Researcher: The nanobody covers a largely hydrophobic surface of profilin, formed by the target's two terminal helices and nearby loops.

The target sequence is MSAWDPYLDNLIARSKDGAGNTHIDKACIIGMNDGGSLWITATHANAIQITQPEAKTIAQCFNSKKYDTFTMNGVRVGGLKYQFLREMDNTVFAKKKEHGAVTLQASKTAVIIAHCPEGKQQGTANKAVNDIVEYLVSVGV

The starting binder is QLQLVESGGGLVQAGGSMRLSCAASRNISHPLVGWHRQAPGKQRELVAKILPEFPVYADSVKGRFTISRDNTKNTVYLQMNSLKVEDTAVYYCAAYDFFTDKSYWGQGTQVTVSS

Predicted starting complex, target first:
């Protein structure tokens, strides 16, 4: 079990609102500086099944801060192509009709990737991601 | 409740080495765990901290001190090399659990570096 698995669990828990709805169902954490290595256990029940080529592309985009690949080819996560919406403050938003949305946010060394299912609140999911990323940045990760 | 117990402190000559241990009462794989020190008449300062496998060091100890973690023993280590008289302090193990926003401190262990 990876020491990062509890961070995936905490991310999902933080996406729970006052009504008890959870706005992230799957997530993963990849290394930004090592070609997109998976930090969480691949068989974790809530892990996005990200492929190595997908992770590498994501890591390259965030390292270079050039997101043209996402504009041209979509944001590819877990074998699905999400339509790139925008980038702001080291955060990429993308959506796919009937599948929901993904949020990708970089710390200094990692990218957190979270899936918000269709019908859930992306804003709530995004806050949960930002809370974890801000903590990681504050402690040098 | 998490309890932290330091060991390994004592008297050492300048230029020498010493290893501090911080034993935790339960699993500490996800918290931020680290070492702080307080010299007489000075404020407590961060020495080193580690978040799973990412160490961070104070500038004054970079290249001389190494923090490491053994999760099978619930223990964090501080290897201190090339010790200087300025390193004389009480060294505290501390943990911060971001998930619960709680901090935990050990009792401290004295490190005295003689010239």
């Amino acid at each position: 079990m990876s020491a990062w698995d509890p961070y995936l669990d905490n991310l999902i828990a933080r996406s729970k609102d006052g009504a008890g709805n959870t706005h992230i169902d799957k997530a993963c954490i990849i290394g930004m500086n090592d070609g997109g290595s998976l930090w969480i256990t691949a068989t974790h029940a809530n892990a996005i099944q990200i492929t190595q080529p997908e992770a590498k592309t994501i890591a390259q985009c965030f390292n270079s801060k050039k997101y043209d690949t996402f504009t041209m080819n979509g944001v590819r996560v877990g074998g699905l192509k999400y339509q790139f919406l925008r980038e702001m403050d080291n955060t990429v938003f993308a959506k796919k009709k009937e599948h929901g949305a993904v949020t990708l946010q970089a710390s200094k060394t990692a990218v957190i990737i979270a899936h918000c299912p269709e019908g859930k609140q992306q804003g709530t999911a995004n806050k949960a991601v930002n809370d974890i990323v801000e903590y990681l940045v504050s402690v040098g990760v | 409740q998490l309890q932290l117990v330091e060991s390994g402190g004592g008297l050492v000559q300048a230029g020498g080495s010493m290893r501090l241990s911080c034993a935790a009462s339960r699993n500490i794989s996800h918290p931020l765990v680290g070492w702080h020190r307080q010299a007489p008449g000075k404020q407590r300062e961060l020495v080193a901290k580690i978040l799973p496998e990412f160490p961070v060091y104070a500038d004054s100890v970079k290249g001389r001190f190494t923090i490491s973690r053994d999760n099978t023993k619930n223990t964090v280590y501080l290897q201190m090399n090339s010790l200087k008289v300025e390193d004389t302090a009480v060294y505290y193990c501390a943990a911060y659990d971001f998930f619960t926003d709680k901090s935990y401190w050990g009792q401290g262990t004295q490190v005295t570096v003689s010239s």

Modeller: Every structure and effect on binding discussed here is computed rather than measured.

Researcher: Binder V56 in CDR2 grazes target V139, while F99 in CDR3 rests on target P6, Y7 and N10. Is V56I/F99L likely to make the binder stickier?

Modeller: No, it is predicted to be far less sticky, with no reliable placement on profilin. Leucine may fit the helix poorly, but either substitution could be responsible. The start remains the running best.

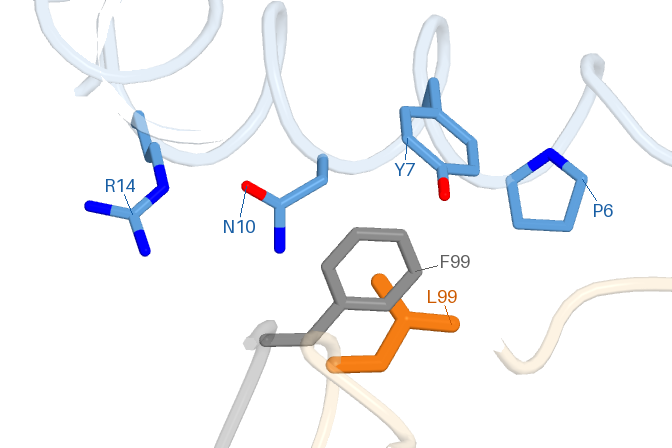
Binder F99L is shown beside target P6, Y7, N10 and R14, with the old side chain gray, the new one orange and target residues blue. Throughout, dashed lines are the polar contacts of just the one model drawn; a bond that most other predictions lack is treated as absent in the text.

Researcher: Binder F54 in CDR2 contacts target W4, W39, T109 and V141. Does the F54W candidate show enhanced affinity over the running best?

Modeller: No, predicted affinity is greatly diminished. The tryptophan keeps target T109 and V141 and hydrogen-bonds to the G140 backbone, but loses W4 and W39. It may be too bulky to settle against those rings.

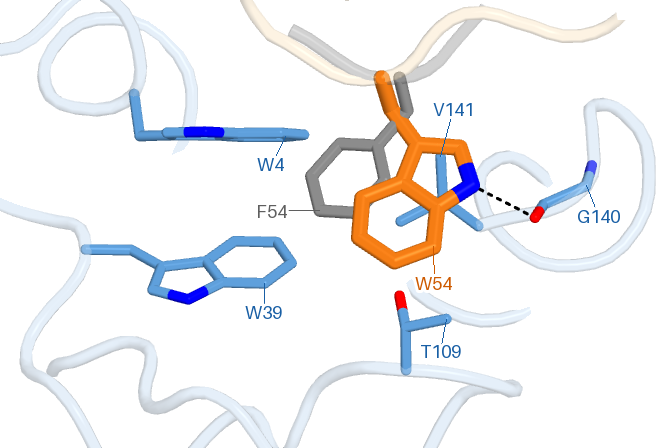
Binder F54W is shown with target W4, W39, T109, G140 and V141.

Researcher: Binder H30 in CDR1 lies against target P6 and Y7, with a backbone hydrogen bond to Y7. Binder E53 in CDR2 hydrogen-bonds to target W4. With H30W/E53N, is binding tightened or loosened?

Modeller: Tightened, the prediction suggests, and this becomes the running best. Both new residues keep the old contacts. A broader ring or the removal of a charge beside a hydrophobic surface might help, but their effects are not separated.

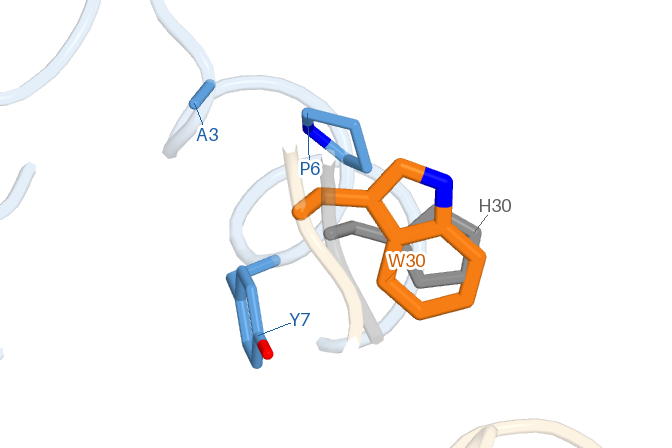
Binder H30W is shown with target A3, P6 and Y7.

Researcher: Binder W30 now covers target P6 and Y7, and F54 still meets target W4, W39, T109 and V141. If W30H/F54H were made, would binding suffer?

Modeller: No, it is expected to hold steady, so the running best stays. H30 keeps that position's contacts, while H54 retains only target W4 and W39. Binder K49 gains target V139 and binder P52 gains target Y7, which may compensate.

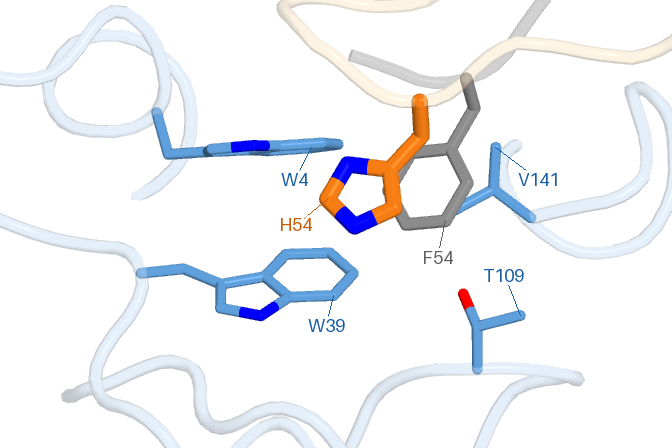
Binder F54H is shown with target W4, W39, T109 and V141.

Researcher: In CDR3, binder F98 sits against target R14, I132 and Y135, and F99 against target P6, Y7 and N10. Is F98R/F99L likely to make the binder stickier?

Modeller: No, far less sticky in the prediction, and no dependable complex emerges. Arginine would bring positive charge near target R14 and a hydrophobic patch, a plausible penalty, though F99L may contribute.

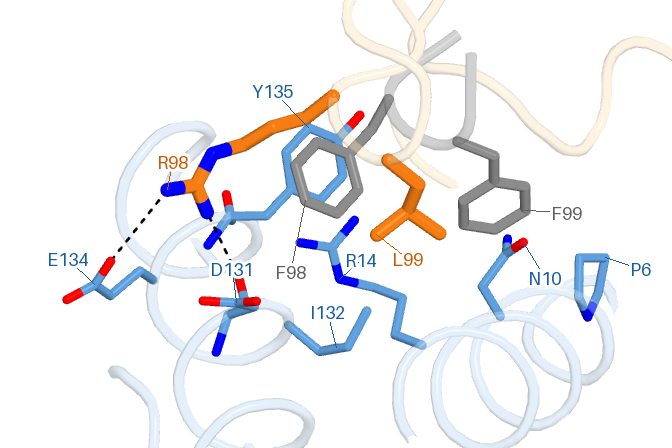
Binder F98R/F99L is shown with target P6, N10, R14, I132 and Y135.

Researcher: Binder F54 touches target W4, W39, T109 and V141, and F98 touches target R14, I132 and Y135. Does F54L/F98L enhance affinity?

Modeller: No, computed affinity is sharply diminished, and the binder's placement becomes uncertain. Leucine remains hydrophobic, so a flat ring probably matters at one or both sites.

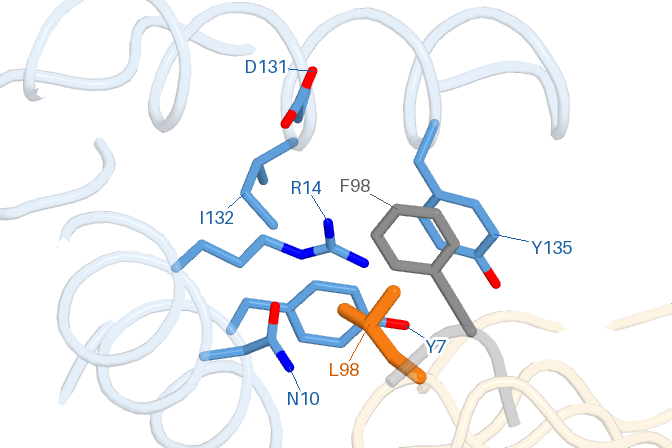
Binder F98L is shown with target R14, D131, I132 and Y135.

Researcher: With F99W alone, replacing the binder ring that lies on target P6, Y7 and N10, is binding tightened or loosened?

Modeller: Greatly loosened, according to the prediction. There is no trustworthy arrangement to read contacts from, but the space along this helix may not accommodate tryptophan's double ring.

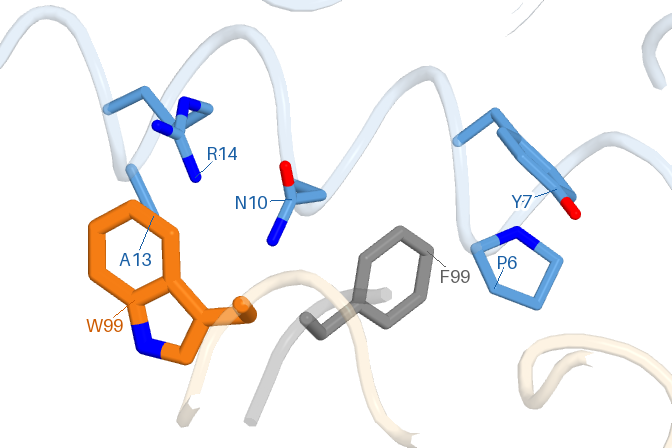
Binder F99W is shown with target P6, Y7, N10, A13 and R14.

Researcher: Binder W30 rests on target P6 and Y7, and its CDR1 neighbour P31 only brushes that tyrosine. If W30H/P31L were made, would binding suffer?

Modeller: No, predicted binding would actually improve, making this the running best. H30 keeps the packing and backbone hydrogen bond, and L31 has no consistent target contact, so contacts do not explain the gain. Removing proline might relax the loop, though that substitution is not isolated.

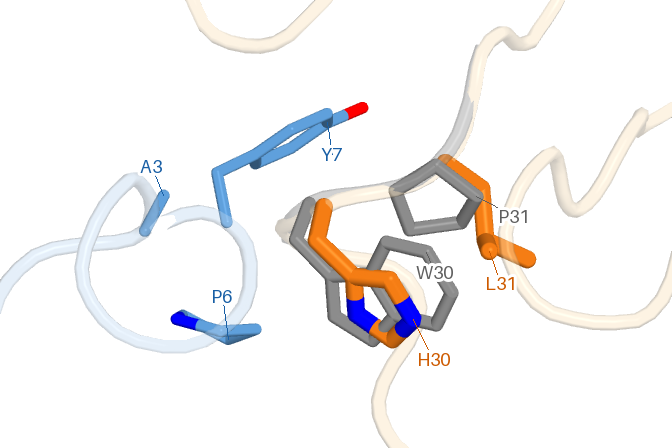
Binder W30H/P31L is shown with target A3, P6 and Y7.

Researcher: Binder P52 in CDR2 contacts target A3 and W4. Is P52M likely to make the binder stickier?

Modeller: Yes, it is predicted to be stickier, and it is carried forward. M52 keeps both contacts and adds target Y7, probably because its long, flexible side chain reaches further over the aromatic surface. The gain comes despite binder H30 losing its packing against target Y7, and binder L51 losing target W4 and Y135.

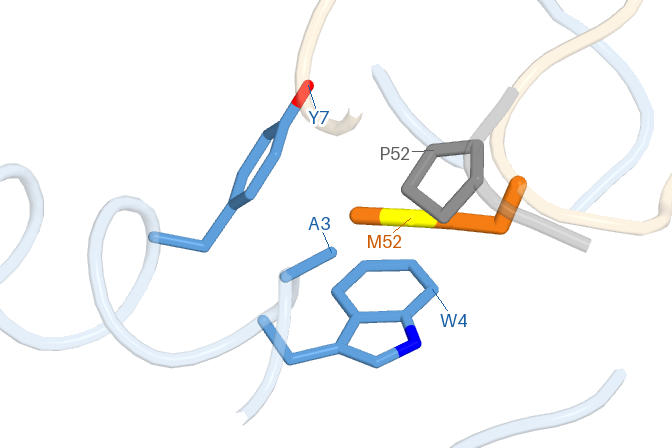
Binder P52M is shown with target A3, W4 and Y7.

Researcher: Binder L32 in CDR1 leans on target V139, while V56 skims target V139 and G140. Does the L32R/V56D candidate show enhanced affinity?

Modeller: No, modelled affinity is diminished. R32 still reaches target V139, but D56 makes no lasting contact, and binder L51 loses target V141. Charge probably suits this nonpolar patch poorly, though neither substitution can be singled out.

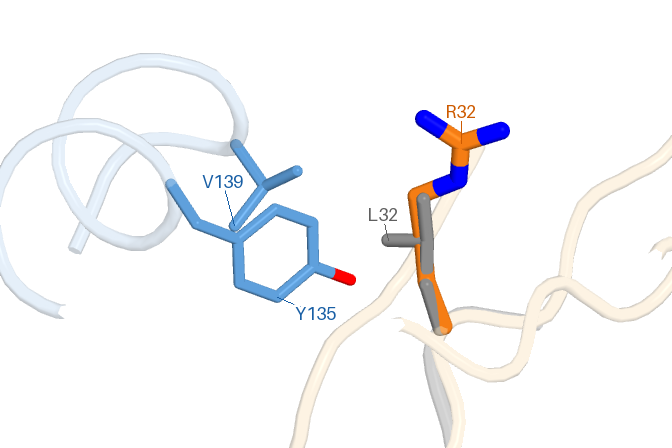
Binder L32R is shown with target Y135 and V139.

Researcher: Binder L51 in CDR2 now sits against target V139 and V141. With L51H, is binding tightened or loosened?

Modeller: Loosened, by the look of the prediction. Histidine touches target W4, Y7, Y135 and V139 and hydrogen-bonds to Y7, but gives up V141. Burying a polar ring may cost more than the new contacts return.

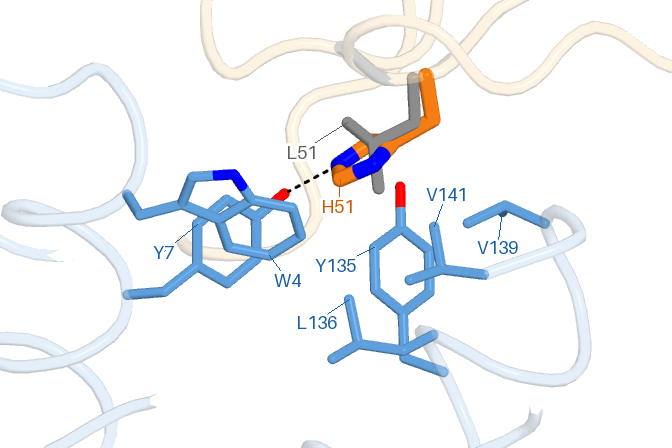
Binder L51H is shown with target W4, Y7, Y135, V139 and V141.

Researcher: Binder L32 meets target V139. Binder F98 meets target R14, I132 and Y135, with a backbone hydrogen bond to R14. If L32D/F98R were made, would binding suffer?

Modeller: Yes, it is expected to suffer badly. D32 has no stable target contact, R98 keeps only target Y135, and binder L51 loses target V141. Replacing hydrophobic side chains with charged ones likely undoes the packing, with each one's share unknown.

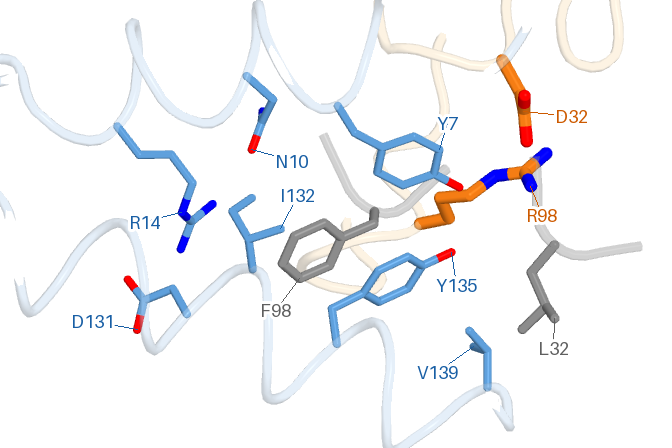
Binder L32D/F98R is shown with target R14, I132, Y135 and V139.

Researcher: Is F99M, at the binder position covering target P6, Y7 and N10, likely to make it stickier?

Modeller: No, predicted binding is about unchanged, and the running best keeps F99. Methionine holds the same contacts, although binder F98 loses its backbone hydrogen bond to target R14. Fit seems to matter more here than aromaticity.

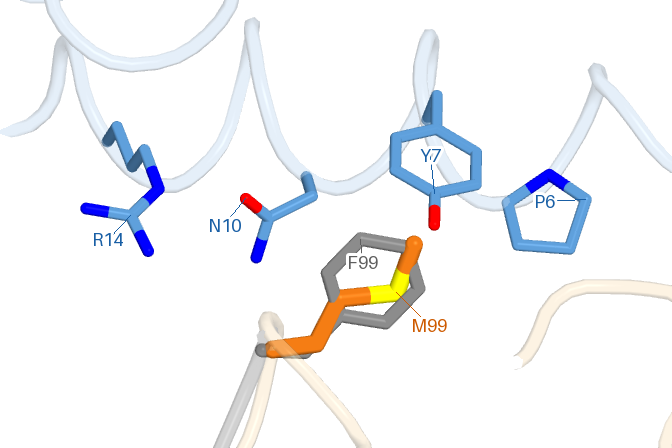
Binder F99M is shown with target P6, Y7, N10 and R14.

Researcher: Take binder L32 on target V139 again, and binder F98 on target R14, I132 and Y135. Does L32W/F98R enhance affinity over the running best?

Modeller: No, computed affinity is greatly diminished, with no convincing bound arrangement. Every candidate containing F98R fares much worse, which suggests the phenylalanine matters, but each has another substitution, here a bulky tryptophan.

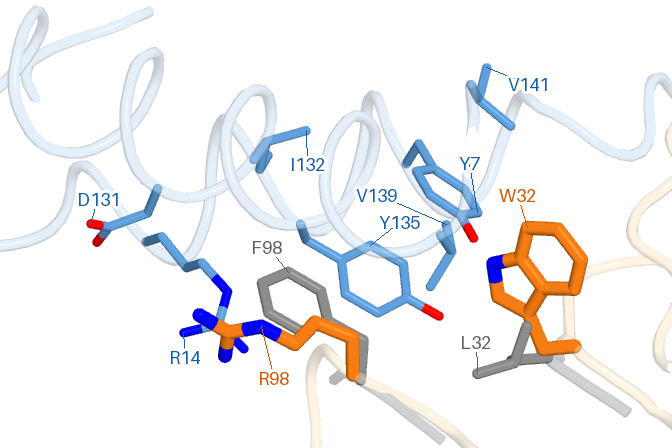
Binder L32W/F98R is shown with target R14, I132, Y135, V139 and V141.

Researcher: Binder F54 currently contacts target W39, T109 and V141. With F54Y, is binding tightened or loosened?

Modeller: Seemingly neither, as modelled, so F54 stays. Tyrosine preserves those contacts, presumably because its ring fills the same space while the hydroxyl adds little.

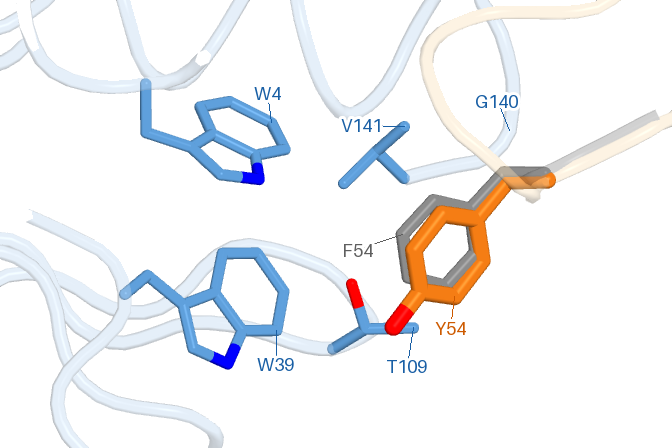
Binder F54Y is shown with target W4, W39, T109, G140 and V141.

Researcher: Binder L51 rests on target V139 and V141. If L51P were made, would binding suffer?

Modeller: Yes, predicted binding would suffer. Proline keeps both contacts and binder H30 regains its packing against target Y7, so contacts leave the decline unexplained. Proline's constrained backbone may strain CDR2.

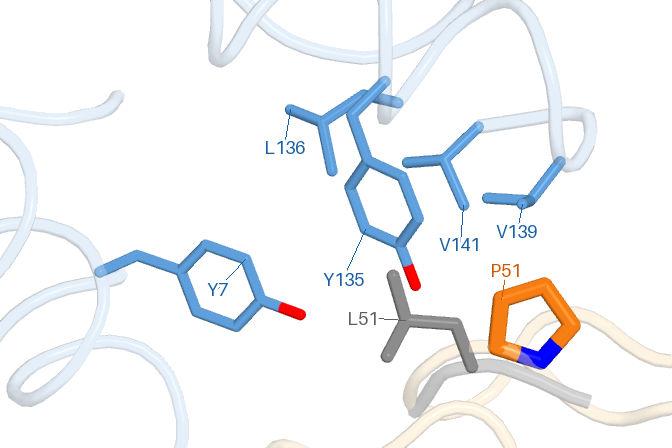
Binder L51P is shown with target Y7, Y135, L136, V139 and V141.

Researcher: Which candidate is best overall?

Modeller: The one carrying P31L/P52M/E53N, with binder position 30 back at histidine. It is predicted to bind far better than the start, through a confidently modelled interface.

Its sequence is QLQLVESGGGLVQAGGSMRLSCAASRNISHLLVGWHRQAPGKQRELVAKILMNFPVYADSVKGRFTISRDNTKNTVYLQMNSLKVEDTAVYYCAAYDFFTDKSYWGQGTQVTVSS

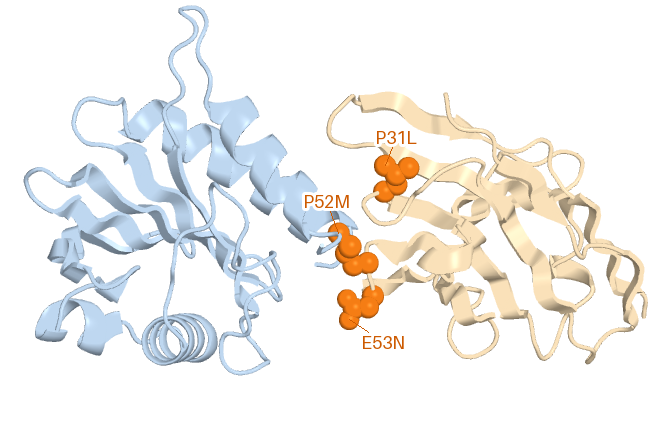
The final complex shows the target in pale blue and the binder in pale orange, with side chains that differ from the start as orange spheres.

Researcher: What does this target want from a binder?

Modeller: The predictions favor well-fitted hydrophobic side chains. At the target's N-terminal end, binder M52 covers A3, W4 and Y7, while binder H30 touches P6 and makes a backbone hydrogen bond to Y7. Phenylalanine or methionine at binder 99 covers target P6, Y7 and N10. Binder F98 bridges the helices through target R14, I132 and Y135, with binder Y96 also on Y135.

Toward the target's C-terminus, they favor leucines at binder 32 and 51 against the valines, and a single aromatic ring at binder 54 against target W39, T109 and V141. Binder L31 and N53 belong to the best candidate, though each arrives as half of a pair.

They disfavor tryptophan at binder 54 or 99, and histidine or proline at 51. Paired substitutions also argue, less directly, against charge at binder 32, 56 or 98 and leucine at 54, 98 or 99.